# Mutating a nanobody against a Bacteroidota RNA-binding protein

The target is an RNA-binding protein from Bacteroidota, possibly a single domain of it.

Target sequence: MDNRGNNQTTLKEALKAMLEHYKLKGKLNQSRIRHQWEEMMGPSIANYTRDIKLYQGKLFIIIDSAPLRQELSYGKEKIKRLLNEQLGEEAIQEVIIR

Starting nanobody, numbered sequentially along the chain: QVQLVETGGGSVQAGDSLTLSCAASERTLDNLKMGWYRQVPGKEREPVAALYPLNGSTNYADSVEGRFTISRDNAKNTMYLRMSSLKPEDTAVYYCAAKESRFLLSGLDYWGQGTQVTVSS

In silico complex, binder last:
Amino acid sequence: MDNRGNNQTTLKEALKAMLEHYKLKGKLNQSRIRHQWEEMMGPSIANYTRDIKLYQGKLFIIIDSAPLRQELSYGKEKIKRLLNEQLGEEAIQEVIIR
Amino acid sequence: QVQLVETGGGSVQAGDSLTLSCAASERTLDNLKMGWYRQVPGKEREPVAALYPLNGSTNYADSVEGRFTISRDNAKNTMYLRMSSLKPEDTAVYYCAAKESRFLLSGLDYWGQGTQVTVSS
């Protein structure tokens, strides 16, 4: 009986640890993008950037300029590719410019 | 690893134009922050112009804005600095640099050997 109860408890503990790891990784990757944003995009775009959020593989970039939002929308795939390369993983599946 | 080689330096008179070139050994220039820096003896290197990787935007030091233009030719794997309306205060050793951002505390930096620009009155 102990082996079956122990196996179920061990699987629960492993799943919890994995979920906590992905939560920390997501927060870390968001912080890395925020910290490097000006260095990667330049001061002009950084000055118009209100917020950057990474949630469930979606990178939300909040831009306080309608012309700049339109310009950046043409570059969403490049933004995704280069940020994932800098992060060393496929952390971003979609870029959303608002 | 990126090897950077500057060319195009020399001596000119105030008001002249000069174009510097920075040839790279790799074809990854479009994913690196690229830039030109200059150093006057006894001072630290200062940024002159930058080309940012995600959007290709540029930034210039206030002292050169309107006079200098940074550009890139990806087919030749070469970055340029076109300097016009040169002044004696632009005299310096000019370095090209490529910077690889890392998500930790520091990135990898690549520097050229430098090329001398001298502007006489």

All structures and binding effects here are computed estimates, and none has been tested in the lab.

## Step 1: S57K and F103I

Do S to K at position 57 and F to I at position 103 favor binding or disfavor it? They disfavor it, by prediction. These mutations lie in the binder's CDR2 and CDR3 loops. Neither this variant nor the starting nanobody docks convincingly, so contacts cannot explain the decline, and the start remains the working design.

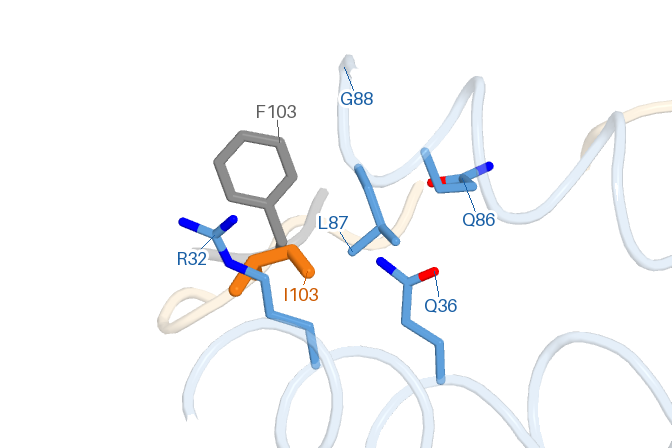
F103I, with the old side chain in gray, the new one in orange and target residues R32, Q36, Q86, L87 and G88 in blue. Here and below, any dashes link polar atoms that lie close in one sampled model; a bond that most other predictions lack is treated as absent in the text.

## Step 2: Y52T

What's the binding outcome of Y to T at position 52? A predicted reduction. A large aromatic in CDR2 becomes a small polar residue, but with both placements uncertain, no particular contact can be blamed. Y52 stays.

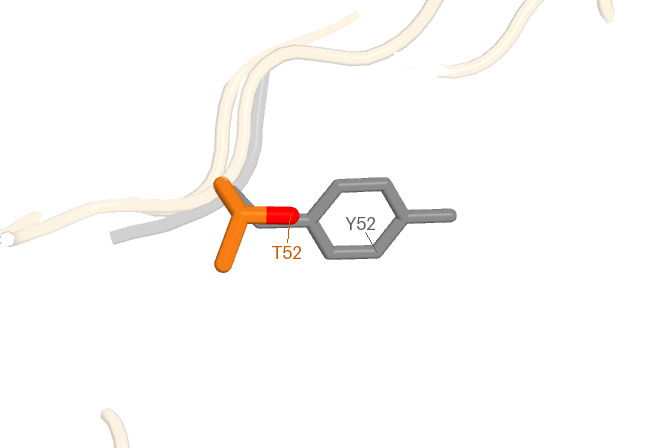
Y52T, with the old binder laid onto the new pose and no target residue near enough to draw.

## Step 3: L54K

Does L to K at position 54 help, hurt or make no difference? It is expected to hurt. The mutation replaces a hydrophobic CDR2 side chain with a positive charge. There is still no reliable interface to interpret, and L54 is kept.

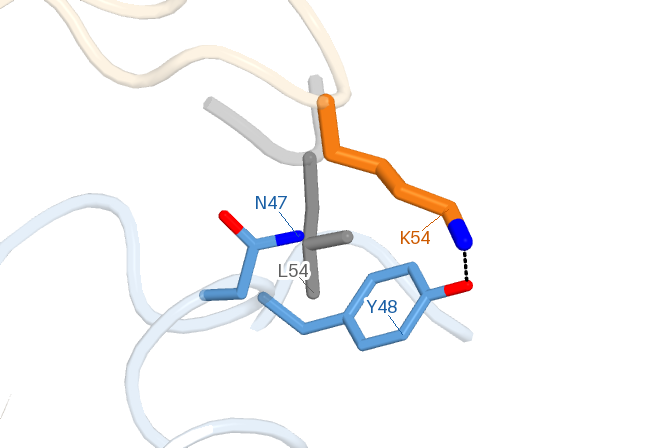
L54K near target N47 and Y48, with the old binder laid onto the new pose.

## Step 4: N31D and S101F

Would N to D at position 31 and S to F at position 101 disrupt binding? No, they enhance modeled binding, and the nanobody now settles into a defined position.

In CDR1, D31 forms a salt bridge with target R81 and rests against target L82. In CDR3, F101 lies against the target's E39, M40 and Q86. Complementary charge and a broad nonpolar ring could both contribute, though this step cannot divide the credit. The pair enters the working design.

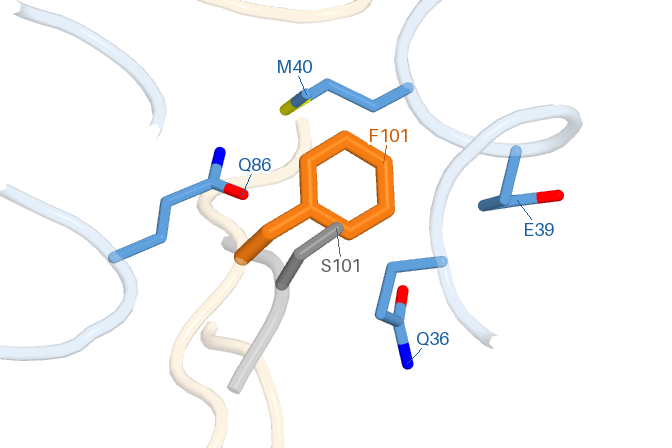
S101F beside target Q36, E39, M40 and Q86.

## Step 5: F101S and R102P

Do F to S at position 101 and R to P at position 102 favor binding? They strongly disfavor it in the prediction, and the defined pose disappears. Serine cannot cover target E39, M40 and Q86 as the ring does. Binder R102 only grazes target Q86, but proline could also distort CDR3, so either mutation may matter. Both are discarded.

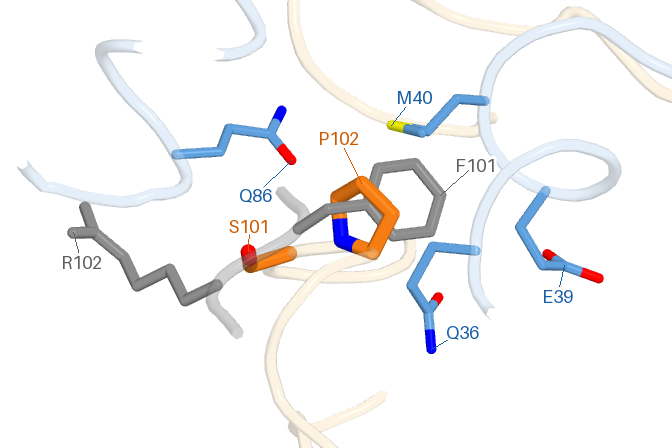
F101S and R102P, shown with target Q36, E39, M40 and Q86.

## Step 6: N55S

What happens to binding with N to S at position 55? No meaningful shift is predicted. Binder N55 hydrogen-bonds to target E71, whereas S55 nestles against target M41 and bonds to its backbone.

Nearby, binder P53 and L54 gain contact with target M40 while losing contacts among target K78, I79 and L82. Binder D30 picks up a salt bridge to target R81. The gains and losses appear to cancel, and the working design keeps N55.

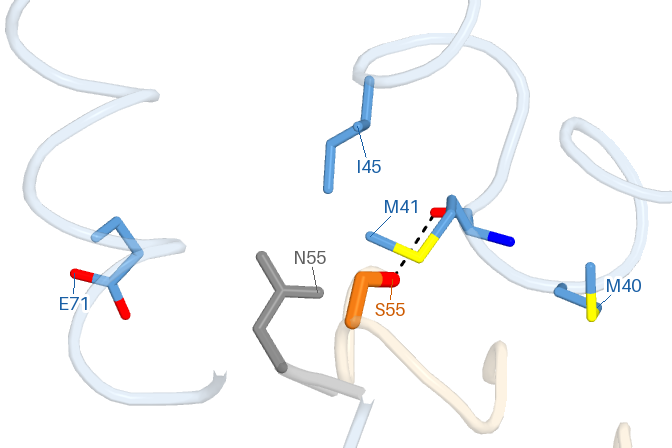
N55S among target M40, M41, I45 and E71.

## Step 7: N55D

Is N to D at position 55 helpful, harmful or neutral? Very harmful to predicted binding, with no dependable pose left. Aspartate resembles asparagine in shape, but it is negative and its side chain cannot donate a hydrogen bond to target E71. Repulsion is a plausible cause, since uncharged serine is tolerated here. The mutation is dropped.

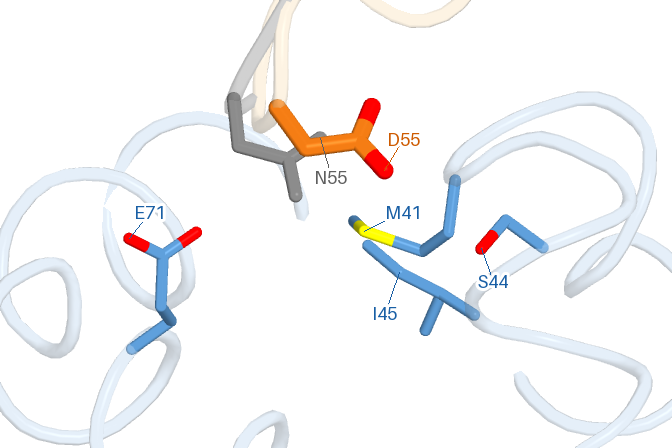
N55D with target M41, S44, I45 and E71.

## Step 8: Y52L, F103E and L104Y

Would Y to L at position 52, F to E at position 103 and L to Y at position 104 disrupt binding? Yes, severely, according to the model, which can no longer place the binder reliably.

In the working design, Y52 spreads over target E39, M41, G42 and P43. Binder F103 contacts target R32, Q86 and L87 and shares a backbone hydrogen bond with Q86, while binder L104 just brushes the target. Removing those two rings may cost considerable packing, but the effects are inseparable. None of the mutations is kept.

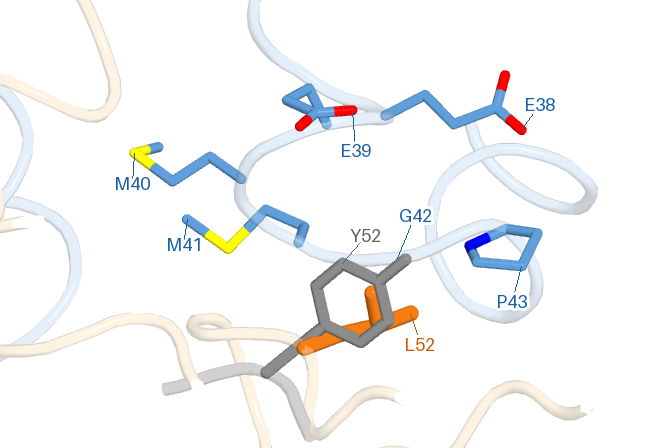
Y52L beside target E38 through P43, with the variant laid onto the earlier design's pose.

## Step 9: L54Q, F101Y and R102Y

Do L to Q at position 54, F to Y at position 101 and R to Y at position 102 favor binding or disfavor it? They sharply disfavor computed binding, and the docking becomes uncertain.

Binder L54 sits against target M41, K78 and I79, a largely nonpolar setting that probably suits glutamine poorly. Tyrosine adds a hydroxyl to the ring lying on target M40, and binder position 102 has little contact to lose. No single culprit emerges, and the working design stands.

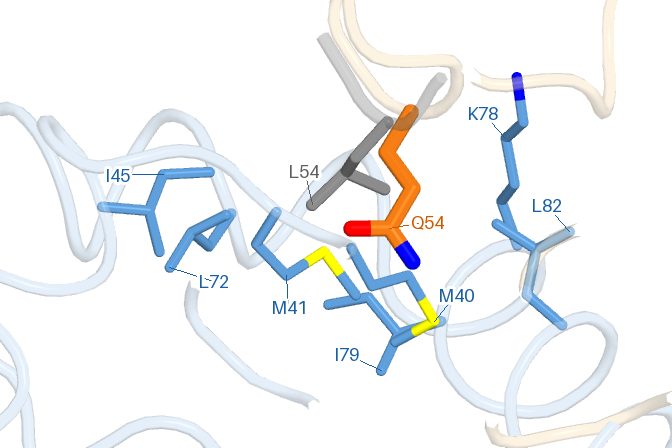
L54Q amid target M40, M41, K78, I79 and L82, with the variant laid onto the earlier design's pose.

## Step 10: Y52T

What's the outcome of Y to T at position 52, now that the working design has a defined interface? A large drop in predicted binding, along with loss of the pose. Threonine is probably too short to span target E39, M41 and the turn at G42 and P43. This agrees with step 2 and with the leucine variant in step 8. Y52 is retained.

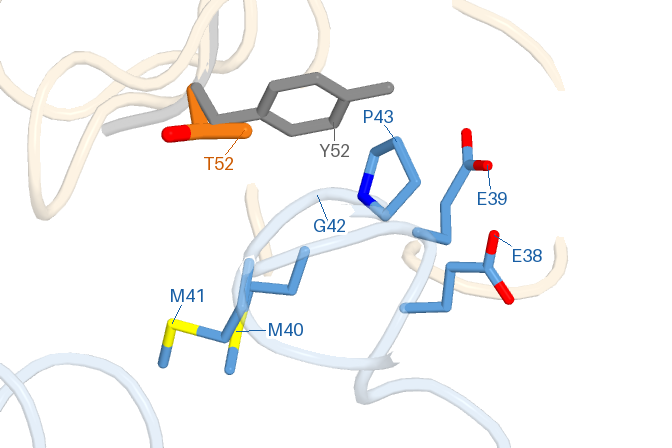
Y52T next to target E38 through P43, with the variant laid onto the earlier design's pose.

## Step 11: S57L

Does S to L at position 57 help or hurt? It hurts predicted binding and leaves the placement in doubt. Binder S57 hydrogen-bonds to the backbone of target M41. Leucine lacks the hydroxyl and adds bulk, which suggests that a small polar residue fits better here. Serine stays.

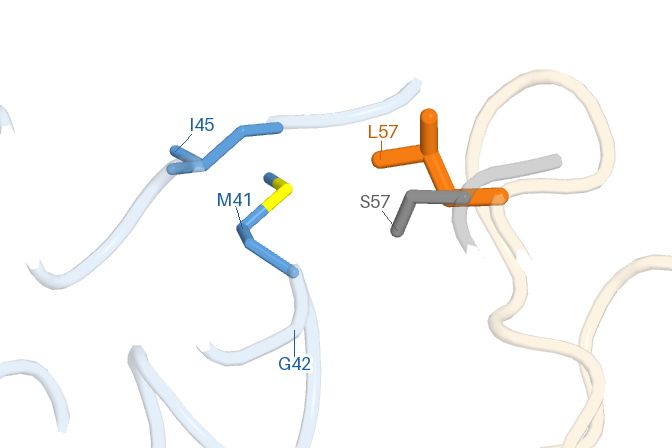
S57L near target M41, G42 and I45.

## Step 12: F103Y

Would F to Y at position 103 disrupt binding? No, the model expects stronger binding. The ring moves from target R32, Q86 and L87 to lie against L87 and G88, and the residue's backbone hydrogen bond switches from target Q86 to E85.

Binder S57 also loses its bond to target M41, so that bond is evidently dispensable. The contacts do not clearly explain why the added hydroxyl helps. Y103 joins the working design.

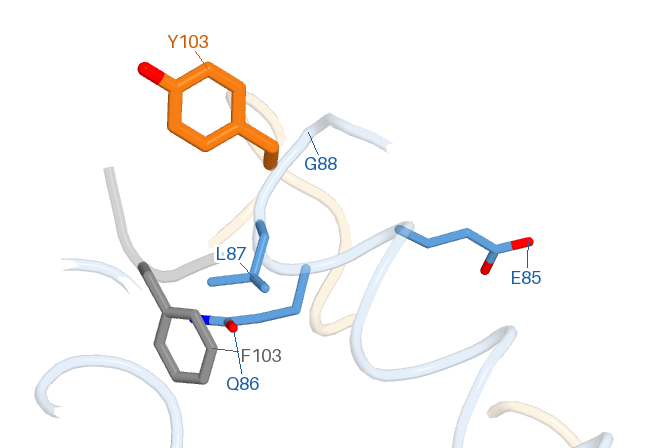
F103Y with target E85, Q86, L87 and G88, the old binder laid onto the new pose.

## Step 13: D30P and S57E

Do D to P at position 30 and S to E at position 57 favor binding? The prediction goes heavily against them, and no clear pose survives.

Binder D30 holds target K78 through a salt bridge and a backbone hydrogen bond. Proline removes the charge and constrains CDR1. Binder S57 now only skims target M41 and S44, but glutamate, like the lysine and leucine tried there, may be too bulky. Either mutation could be responsible, and both are set aside.

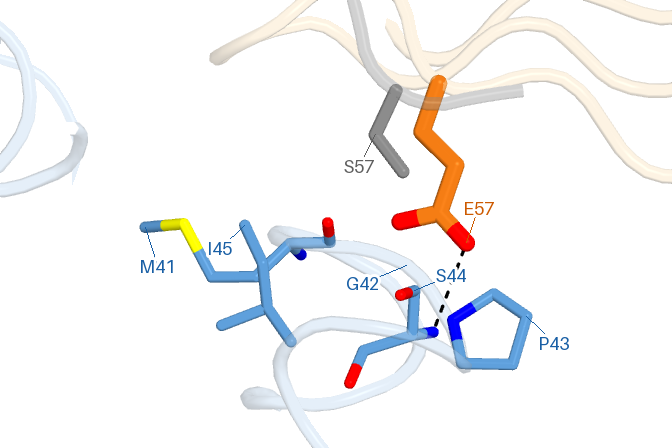
S57E alongside target M41, G42, P43, S44 and I45.

## Step 14: N55S

What's the binding outcome of N to S at position 55 with Y103 in place? A predicted improvement. In this background, binder N55 merely leans on target E71. Serine again tucks against target M41 and hydrogen-bonds to its backbone.

Binder Y52 and P53 gain packing against target M40, and binder L54 gains a backbone hydrogen bond to it while leaving target L72. Unlike in step 6, no hydrogen bond to E71 is sacrificed, which may explain the different result. S55 is carried forward.

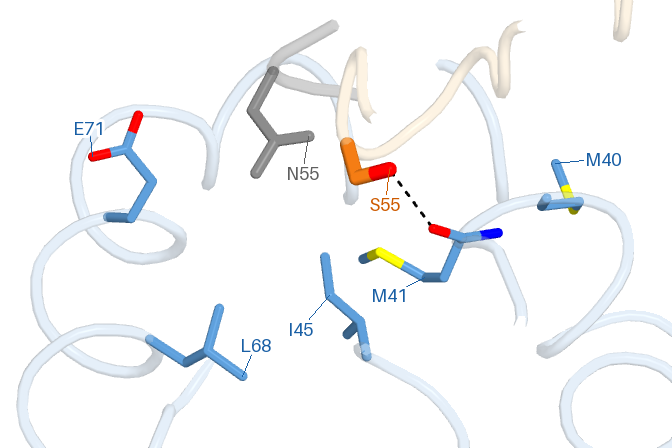
N55S with target M40, M41, I45, L68 and E71.

## Step 15: S55N and F101S

Are S to N at position 55 and F to S at position 101 helpful, harmful or neutral? Very harmful to modeled binding, and the binder loses its settled position. The mutations remove the serine that bonds to target M41 and the ring covering target Q36, E39 and M40.

This variant differs from the well-docked design of step 12 only at position 101, so the lost pose points to the missing phenylalanine. The working design is unchanged.

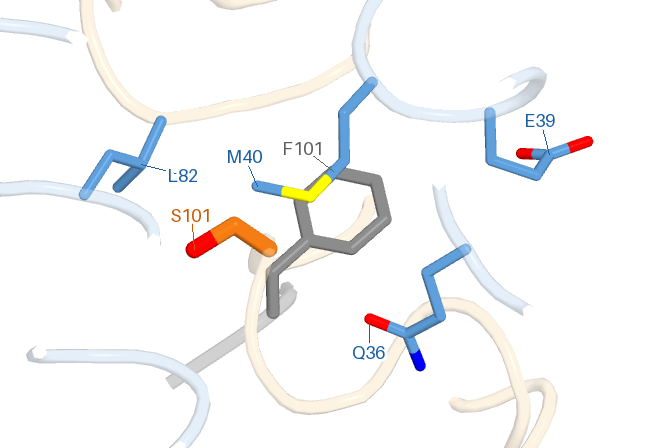
F101S near target Q36, E39, M40 and L82, with the variant laid onto the earlier design's pose.

## Step 16: L29I, L105P and G107S

Would L to I at position 29, L to P at position 105 and G to S at position 107 disrupt binding? No, predicted binding improves. None of the old residues touches the target consistently, nor does the new I29. Binder P105, however, lies against target R32 and H35 and makes a backbone hydrogen bond to target Q36, which binder S107 lightly brushes.

Binder L104 gains a backbone hydrogen bond to target R32, binder F101 reaches target Q86, and binder R27 forms a salt bridge with target E85. Binder Y103 gives up its contacts with target E85 and L87. Proline may steady a useful CDR3 shape, but no mutation is tested alone. All three are kept.

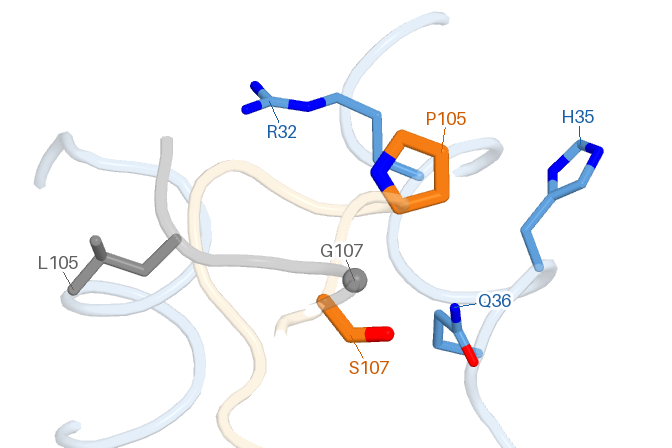
L105P and G107S with target R32, H35 and Q36, the old binder laid onto the new pose.

## The final design

The design from step 16 is the best overall, with a confidently modeled interface and far better predicted binding than the start. It carries L29I, N31D, N55S, S101F, F103Y, L105P and G107S.

Final sequence: QVQLVETGGGSVQAGDSLTLSCAASERTIDDLKMGWYRQVPGKEREPVAALYPLSGSTNYADSVEGRFTISRDNAKNTMYLRMSSLKPEDTAVYYCAAKEFRYLPSSLDYWGQGTQVTVSS

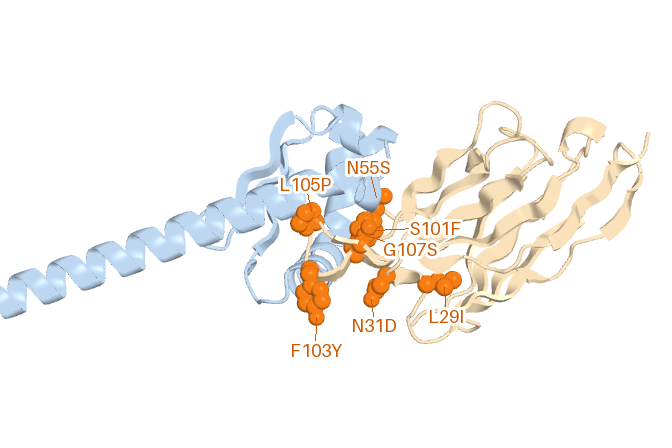
The whole final complex, with the target in pale blue, the binder in pale orange and side chains that differ from the start as orange spheres.

## What this target wants from a binder

The predictions favor covering the mostly helical surface around target M40 and M41 with aromatic and nonpolar side chains. Binder Y52 and F101 have the clearest support. In the final model, binder L54 also reaches target I79, L82 and L83, while binder L104 and P105 cover the helix around target R32 and Q36. At binder position 103, tyrosine is preferred to phenylalanine.

Small hydroxyl side chains suit binder positions 55 and 57, where they can bond to the backbone of target M41. Around this core, the models pair opposite charges: binder D30 with target K78, D31 with target R81, R27 with target E85 and K33 with target E39. Like charges remain close between binder D31 and target E85, and between binder framework residue R72 and target K78, with unknown effect.

The predictions argue against shrinking the binder's aromatics at 52 or 101, putting a negative charge at 55 or adding bulk at 57. Polar replacements for L54 and proline at 30 or 102 also fare poorly, though mostly in combination with other mutations.